# A nanobody against a Streptomyces HEAT repeat protein

How do you grip a surface where greasy and charged side chains sit side by side? Nonpolar groups favor burial, but burying a charge strips away its water, and something has to repay that cost. This is the problem posed by a largely helical site on our target, a HEAT repeat domain-containing protein from Streptomyces.

The target sequence, which may be one domain of the protein: MSSDDYASLSCEELRKILILADHEQDAGTVQIILRILANRHQPVKQALVDWAQQDPATSKSIAVVVNEALKGPVNCH

Our starting nanobody: QVQLQESGGGLVQPGGSLRLSCTASESILIFSSIGWYRQISGKERELVARISILSGSTDYSDSVKGRFTITRDNTKNTVYLQMNSLKRGDTAVYYCNARLLLDGEYRDIWGQGTQVTVSS

Computed backbone of the complex, before any changes:
């Protein structure tokens, strides 16, 4: 699957795919979805920057971090 | 709610072909897998063909291998079952099934079914 396959999808569809890909340990798909969401939605981009600076031993999973960022006051389209 | 709509069933002679379509109300990329099951009258529903969406891997029952082909078209949110060399024993109601991860658990979504009748 290429990023073009996902680029036209809504943020809600991308969120569902991210959670599924993370659950199934499909790191390639996770990376594609994260890039699209971060480019489209600044709160996700910022959340990923913050997440990358955390201690891996104590940090939340990437899917949780992105899901929380999507629930914020700014809507993702 | 995600919905699945089957089409393409009908009456066909032995040796004929049909193509079934299953169209989802959302992108099929959200599913773990989509497949076709059939229920032959008086029997339990059985797997016919399934495609794992992320990997693209396919799985077929032995009774249809070499005759049926499952494919997908992500731009149309549709999965197809091409059914060639049909036999009277293929007569059944064919159901589309999608497997969706919801709240940490896999759930099955079923279409309404489409009748395939192989008869001369």
């Amino acid at each position: 699957m290429s990023s073009d396959d996902y680029a036209s999808l809504s943020c809600e569809e991308l969120r569902k795919i991210l959670i599924l890909a993370d659950h199934e340990q499909d790191a390639g798909t996770v990376q594609i979805i994260l890039r699209i969401l971060a480019n489209r939605h600044q709160p996700v981009k910022q959340a990923l920057v913050d997440w990358a600076q955390q201690d891996p031993a104590t940090s939340k999973s990437i899917a949780v971090v992105v899901n929380e960022a999507l629930k914020g006051p700014v809507n993702c389209h | 709610q995600v919905q699945l709509q089957e089409s393409g069933g009908g009456l066909v002679q032995p040796g004929g072909s049909l193509r079934l379509s299953c169209t989802a109300s959302e992108s099929i990329l959200i599913f773990s897998s989509i497949g076709w099951y059939r229920q032959i009258s008086g029997k339990e529903r059985e797997l016919v063909a399934r495609i794992s969406i992320l990997s693209g891997s396919t799985d077929y029952s032995d009774s249809v291998k070499g005759r049926f082909t499952i494919t997908r078209d992500n731009t149309k949110n549709t999965v197809y079952l091409q059914m060639n060399s049909l036999k009277r024993g293929d007569t059944a109601v064919y159901y589309c099934n999608a497997r969706l991860l919801l709240d940490g658990e896999y759930r099955d979504i079923w279409g309404q079914g489409t009748q395939v009748t192989v008869s001369s």

Every structure and binding outcome here is a computed prediction, with no experiment behind it. Numbering runs sequentially along each chain, without an antibody scheme. At each step we mutate the nanobody and compare it with the parent, the best design so far.

## Hydrophobic contacts in CDR1 and CDR2

We begin with L29D/S32N/L54I, which is expected to be a far weaker binder. In the parent, Leu29 rests against target Met1, Asp5 and Tyr6, Ser32 hydrogen-bonds to target Glu24, and Leu54 covers target Leu20 and Ala21. The variant cannot be placed reliably, so its contacts are unknown. An aspartate near target Asp5 looks unfavorable, but we cannot separate the three mutations. We keep the parent.

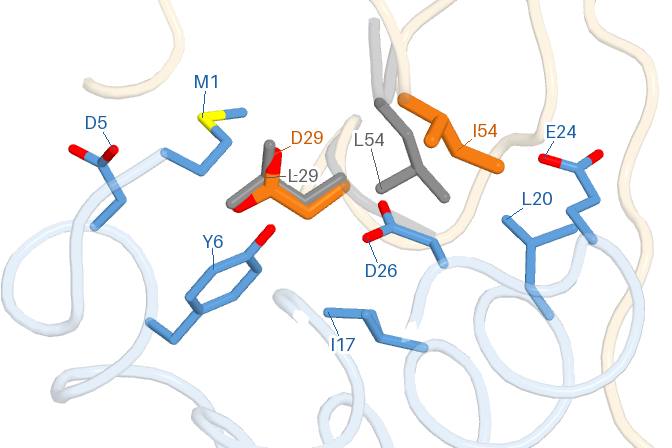
L29D and L54I, laid onto the parent's pose near target Met1, Asp5, Tyr6 and Leu20, with old side chains gray, new ones orange and target residues blue. Dashes in these pictures mark polar contacts in a single prediction; the description keeps to bonds found in a majority of the models.

Now take L29N alone. Again we expect much weaker binding, and no dependable complex emerges. Asparagine is close to leucine in size but polar, which suggests that the patch around target Met1 and Tyr6 needs a nonpolar partner. Leucine stays.

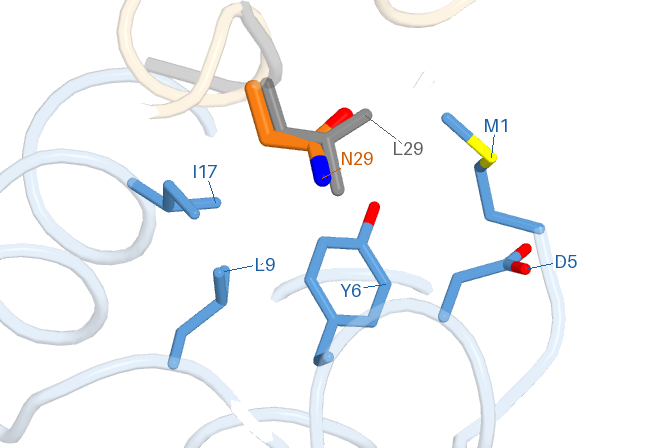
L29N overlaid on the parent's pose, beside target Met1, Asp5 and Tyr6.

## The margins of CDR2 and CDR3

With S52E, expected binding is essentially unchanged. Neither serine nor glutamate at this CDR2 position keeps a lasting contact with the target, so the added charge has no evident partner. We leave it out.

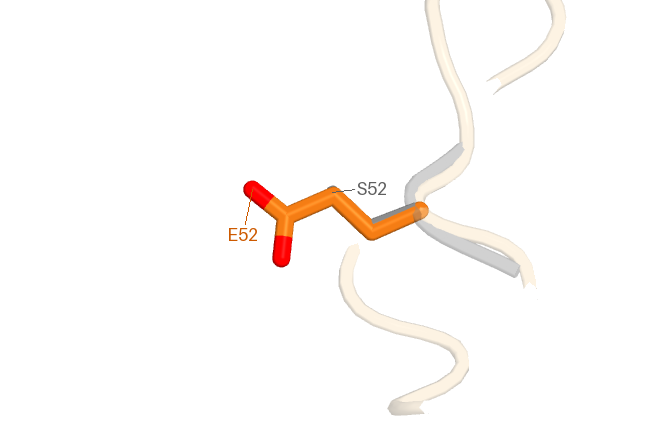
S52E, with no target residue near enough to draw.

Next comes L102R in CDR3, and this design is expected to be a stronger binder. Neither side chain engages the target steadily. Elsewhere, binder Leu29 now reaches target Leu9, and binder Leu54 reaches target Glu24. Arginine may suit an exposed position better, but the contacts offer no direct explanation. This becomes the parent.

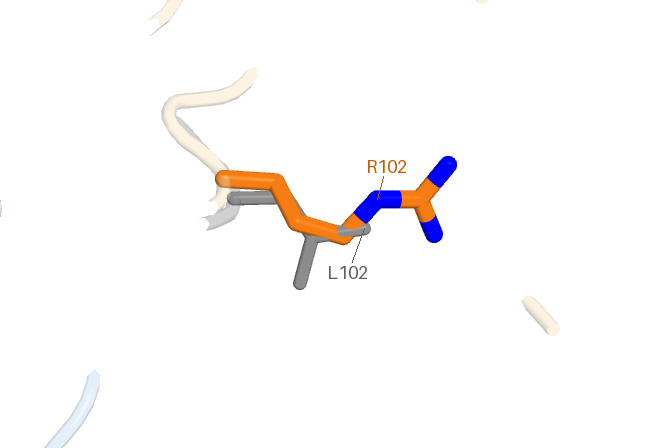
L102R, with no target residue in drawing range.

## Around target Tyr6 and Glu24

The combination L29V/S32T/Y106L should bind far more weakly, by prediction. Valine shortens the side chain facing target Met1, Tyr6 and Leu9, and threonine adds a methyl beside the hydroxyl that bonded to target Glu24. Leucine cannot make the hydrogen bonds that binder Tyr106 offers target His23 and Glu24. With no trustworthy pose, any of these could be responsible, and none is kept.

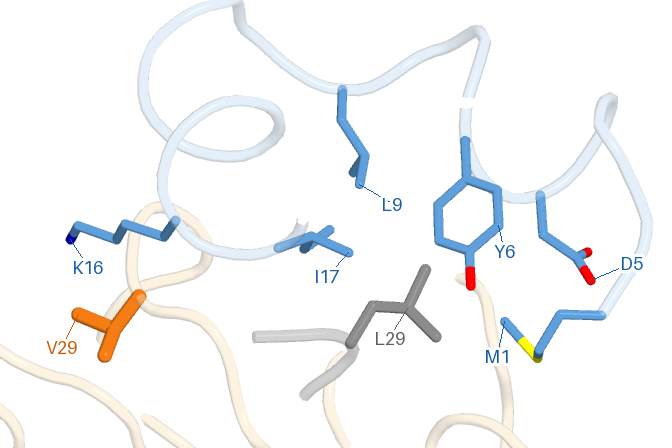
L29V superposed on the parent's pose, near target Met1, Tyr6 and Leu9.

Then L54R, in CDR2: the expectation is a much stronger binder. Leucine lay against target Leu20, Ala21 and Glu24. Arginine keeps the Ala21 contact, extends to target Asp26 and Thr29, and forms salt bridges with Glu24 and Asp26. Binder Ser32 also settles against target Leu20. Arginine plausibly suits this boundary because its hydrocarbon stem can cover nonpolar surface while its positive tip meets the acids. We carry it forward.

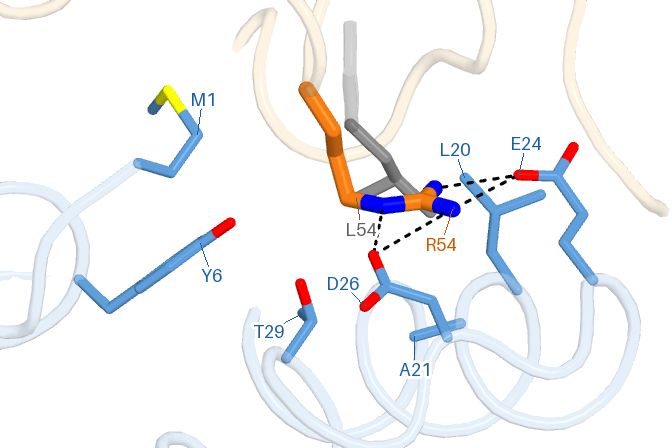
L54R among target Leu20, Ala21, Glu24, Asp26 and Thr29.

R54V gives what we expect to be a weaker binder. Valine is short and uncharged, so the salt bridges go, and it only grazes target Met1 and Asp26. A hydrogen bond gained between binder Tyr106 and target His23 apparently does not compensate. Arginine remains.

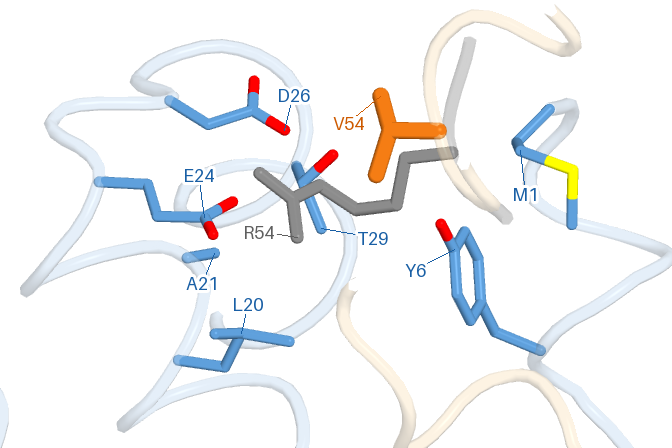
R54V, shown with target Met1, Ala21, Glu24 and Asp26.

For S32N, in CDR1, expected binding is far weaker. Serine touched target Leu20 and hydrogen-bonded to Glu24. With asparagine the whole nanobody shifts, and this side chain ends up against target Ala52. Binder Leu29 loses target Asp5 and Leu9, and binder Arg54 no longer lies against target Asp26. The larger amide may fit poorly in this particular parent, which we retain.

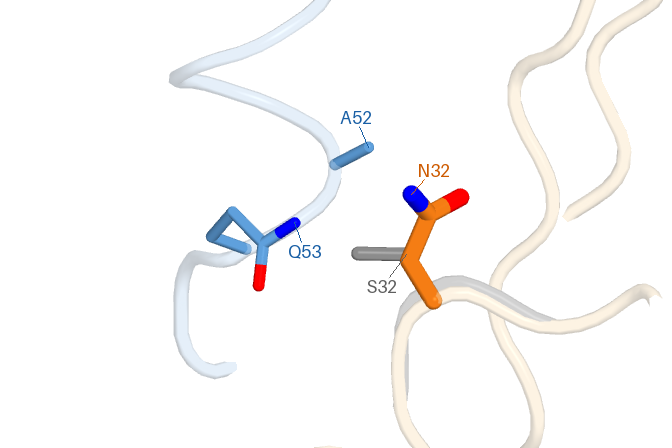
S32N near target Ala52 and Gln53, with the parent laid onto the new pose.

## The loop positions beside Arg54 and Leu101

I53T is expected to bind about as well as the parent. Both side chains merely brush target Met1, so a hydrophobic group seems to matter little here. Binder Leu29 trades target Asp5 and Leu9 for Ile17, and binder Ser32 loses its hydrogen bond to target Glu24, with no net effect. The parent stands.

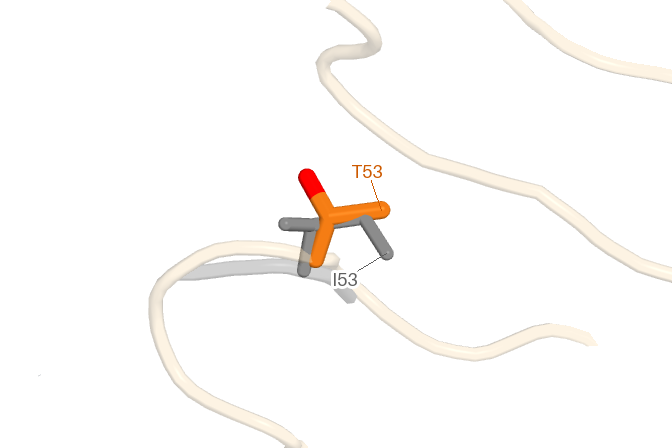
I53T, with no target residue close enough to show.

From S52E/I53P/L100Q we expect a stronger binder. Glu52 still has no steady partner, Pro53 skims target Met1 as isoleucine did, and Gln100 lightly touches target Lys16, where leucine had no lasting contact. Binder Arg54 gains target Leu20, while binder Leu29 and Ser32 rearrange just as they did with I53T.

Proline might stiffen CDR2, and glutamine might suit a polar edge, but neither is tried alone, and S52E was neutral in an earlier parent. The credit belongs to the set, and all three enter the new parent.

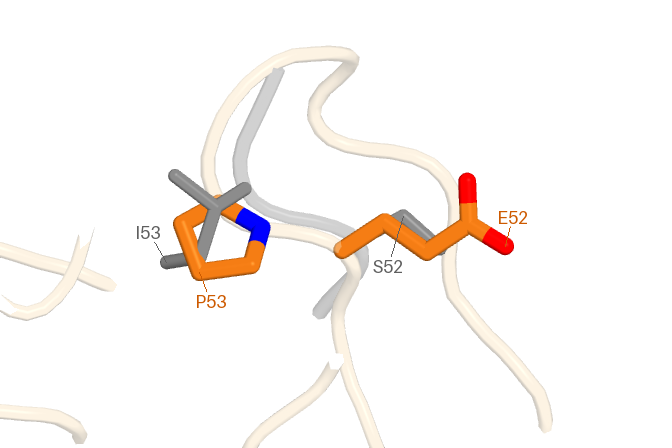
S52E and I53P, with no target residue near enough to appear.

## CDR1 along the target helix

With I30A, the design is expected to be a weaker binder. Ile30 lies across target Glu13, Lys16 and Ile17, whereas alanine makes only glancing contact with Lys16, Ile17 and Leu20. Binder Ser32 exchanges its contact with target Leu20 for a hydrogen bond to Glu24, and binder Glu26 moves away from the like-charged target Glu13. Those seemingly helpful changes probably cannot repay the lost packing. We keep isoleucine.

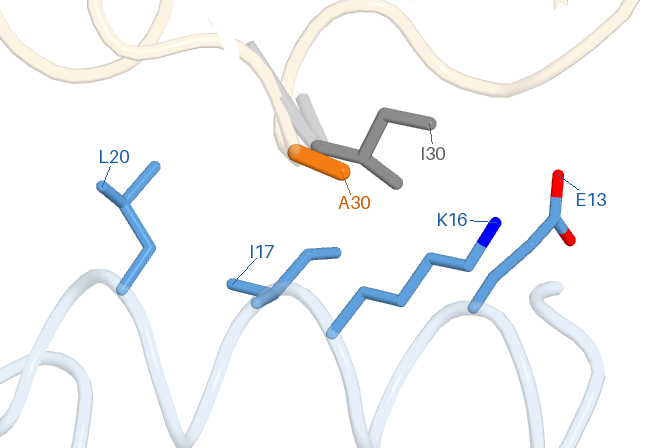
I30A facing target Glu13, Lys16, Ile17 and Leu20.

What about L29I? Expected binding falls sharply. Leucine contacts target Met1, Tyr6 and Ile17, while its isomer keeps Met1 and Ile17 but swaps Tyr6 for Leu9. Binder Ser27 loses target Leu9, and binder Arg54 exchanges target Leu20 for Met1. Isoleucine branches closer to the backbone, so we can infer that shape matters here as well as greasiness. Leucine stays.

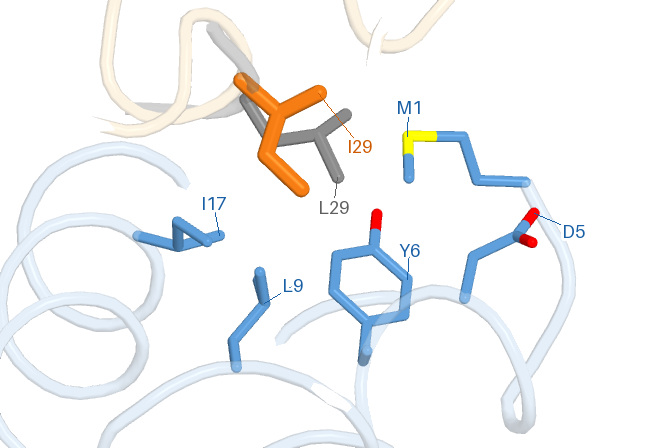
L29I among target Met1, Tyr6, Leu9 and Ile17.

## The surface around target Leu20

R54L/L101I/G104D yields a design we expect to bind more weakly. Leu54 rests on target Tyr6, Ile17 and Leu20, giving up the salt bridges to Glu24 and Asp26. In CDR3, Ile101 keeps leucine's contacts with target Ile19, Leu20 and His23, and Asp104, like glycine, hardly reaches His23. Losing arginine is the likeliest cause, given the earlier steps at that position, though it is not isolated here. The parent is unchanged.

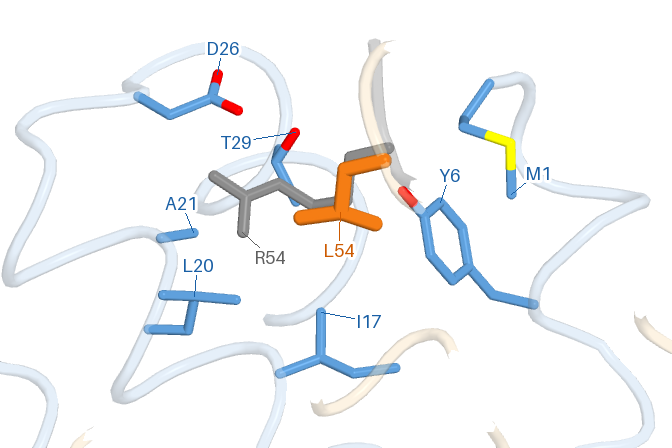
R54L with target Tyr6, Ile17, Leu20 and Asp26.

S32A leaves expected binding about where it was. Serine sits against target Leu20, and alanine makes faint contact with Leu20 and Glu24. In this parent the hydroxyl has no hydrogen bond to the target, which may be why removing it costs so little. We stay with serine.

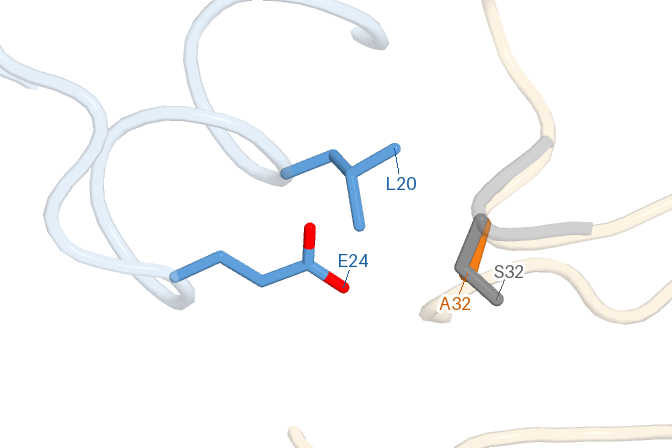
S32A beside target Leu20 and Glu24.

For I30M, the expected result is a weaker binder. Methionine holds on to target Lys16 but loses Glu13 and Ile17, and binder Ser32 leaves target Leu20. Like alanine, it fails to reproduce isoleucine's coverage, suggesting that a compact, branched side chain fits this helix better than a long, flexible one. Isoleucine is retained.

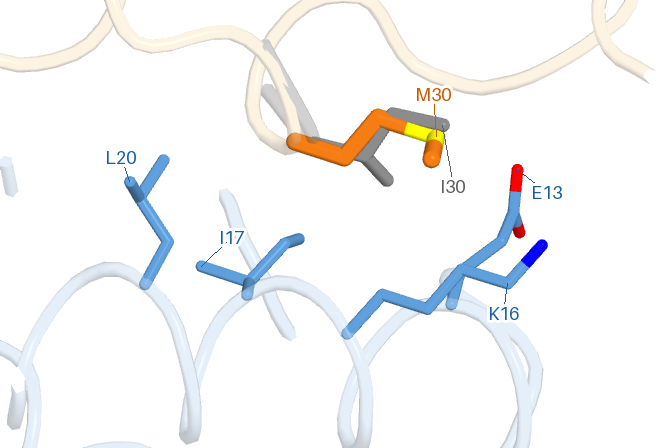
I30M next to target Glu13, Lys16 and Ile17.

We return to S32N, now expected to bind about as strongly as the parent. Asparagine gives up serine's contact with target Leu20 and hydrogen-bonds to Glu24. This same mutation displaced the nanobody before S52E/I53P/L100Q came in, so its effect seems to depend on the surrounding loops. It is not adopted.

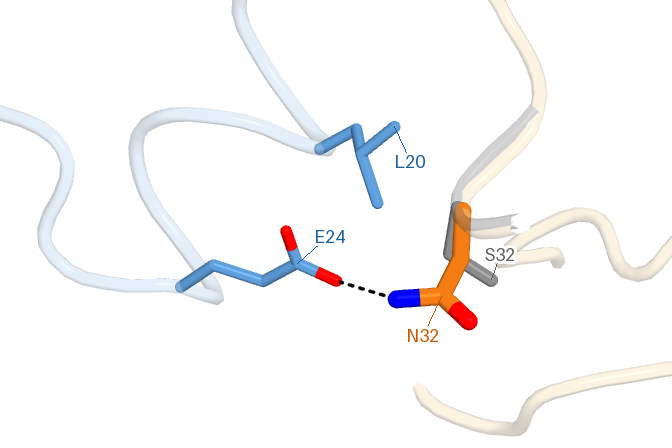
S32N alongside target Leu20 and Glu24.

I30Q/R54W/G104N is expected to be a far weaker binder. Glutamine puts a polar group where isoleucine covered target Ile17, tryptophan removes the charge paired with target Glu24 and Asp26, and asparagine replaces a glycine that scarcely met target His23. The complex is too uncertain to read new contacts or divide the blame. We keep the parent.

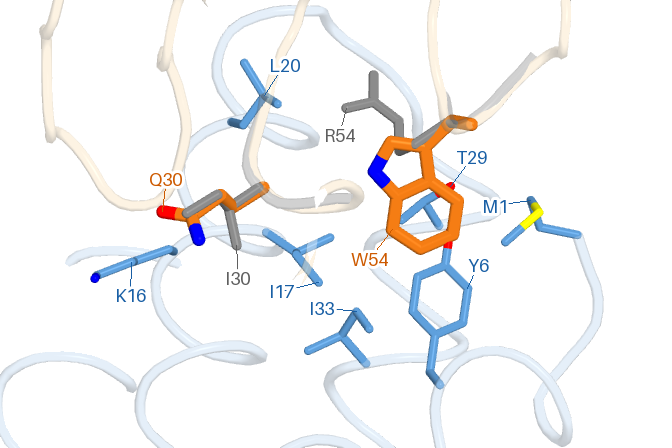
I30Q and R54W placed on the parent's pose, near target Lys16, Ile17, Leu20 and Thr29.

## The whole interface

The best design carries S52E/I53P/L54R/L100Q/L102R. Its interface is confidently modelled, and it is expected to be a far stronger binder than the starting nanobody.

Its sequence: QVQLQESGGGLVQPGGSLRLSCTASESILIFSSIGWYRQISGKERELVARIEPRSGSTDYSDSVKGRFTITRDNTKNTVYLQMNSLKRGDTAVYYCNARQLRDGEYRDIWGQGTQVTVSS

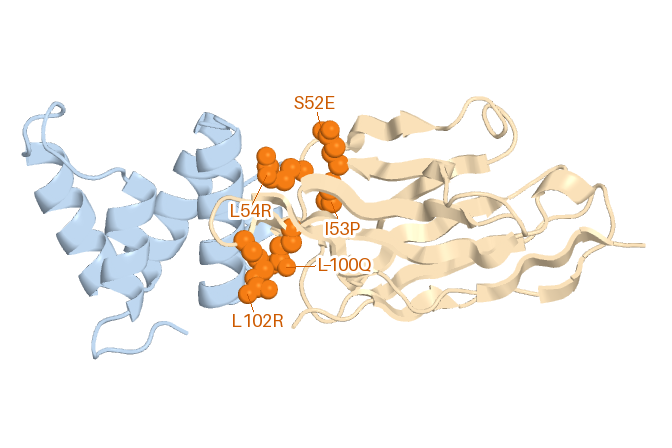
The final complex, with the target pale blue, the binder pale orange and side chains that differ from the start as orange spheres.

So what does this target want? The predictions favor closely fitted hydrophobic side chains in CDR1: leucine at binder position 29 against target Met1, Tyr6 and Ile17, and isoleucine at 30 across target Glu13, Lys16 and Ile17. In CDR2 they favor arginine at 54, lying over target Leu20 and Ala21 and pairing with Glu24 and Asp26.

Around that core, binder Glu26 pairs with target Lys16, binder Ser27 makes a backbone hydrogen bond to target Glu13, binder Leu101 covers target Ile19, Leu20 and His23, and binder Tyr106 hydrogen-bonds to target His23 and Glu24. None of these is mutated alone, so their individual worth is unknown. Arg102 and the set of Glu52, Pro53 and Gln100 are favored despite little direct contact.

The predictions argue against polar or beta-branched replacements for binder Leu29, shrinking or lengthening Ile30, and taking the charge from Arg54. Binder position 32 accepts serine or alanine, while asparagine there is tolerated in only one of the parents tried.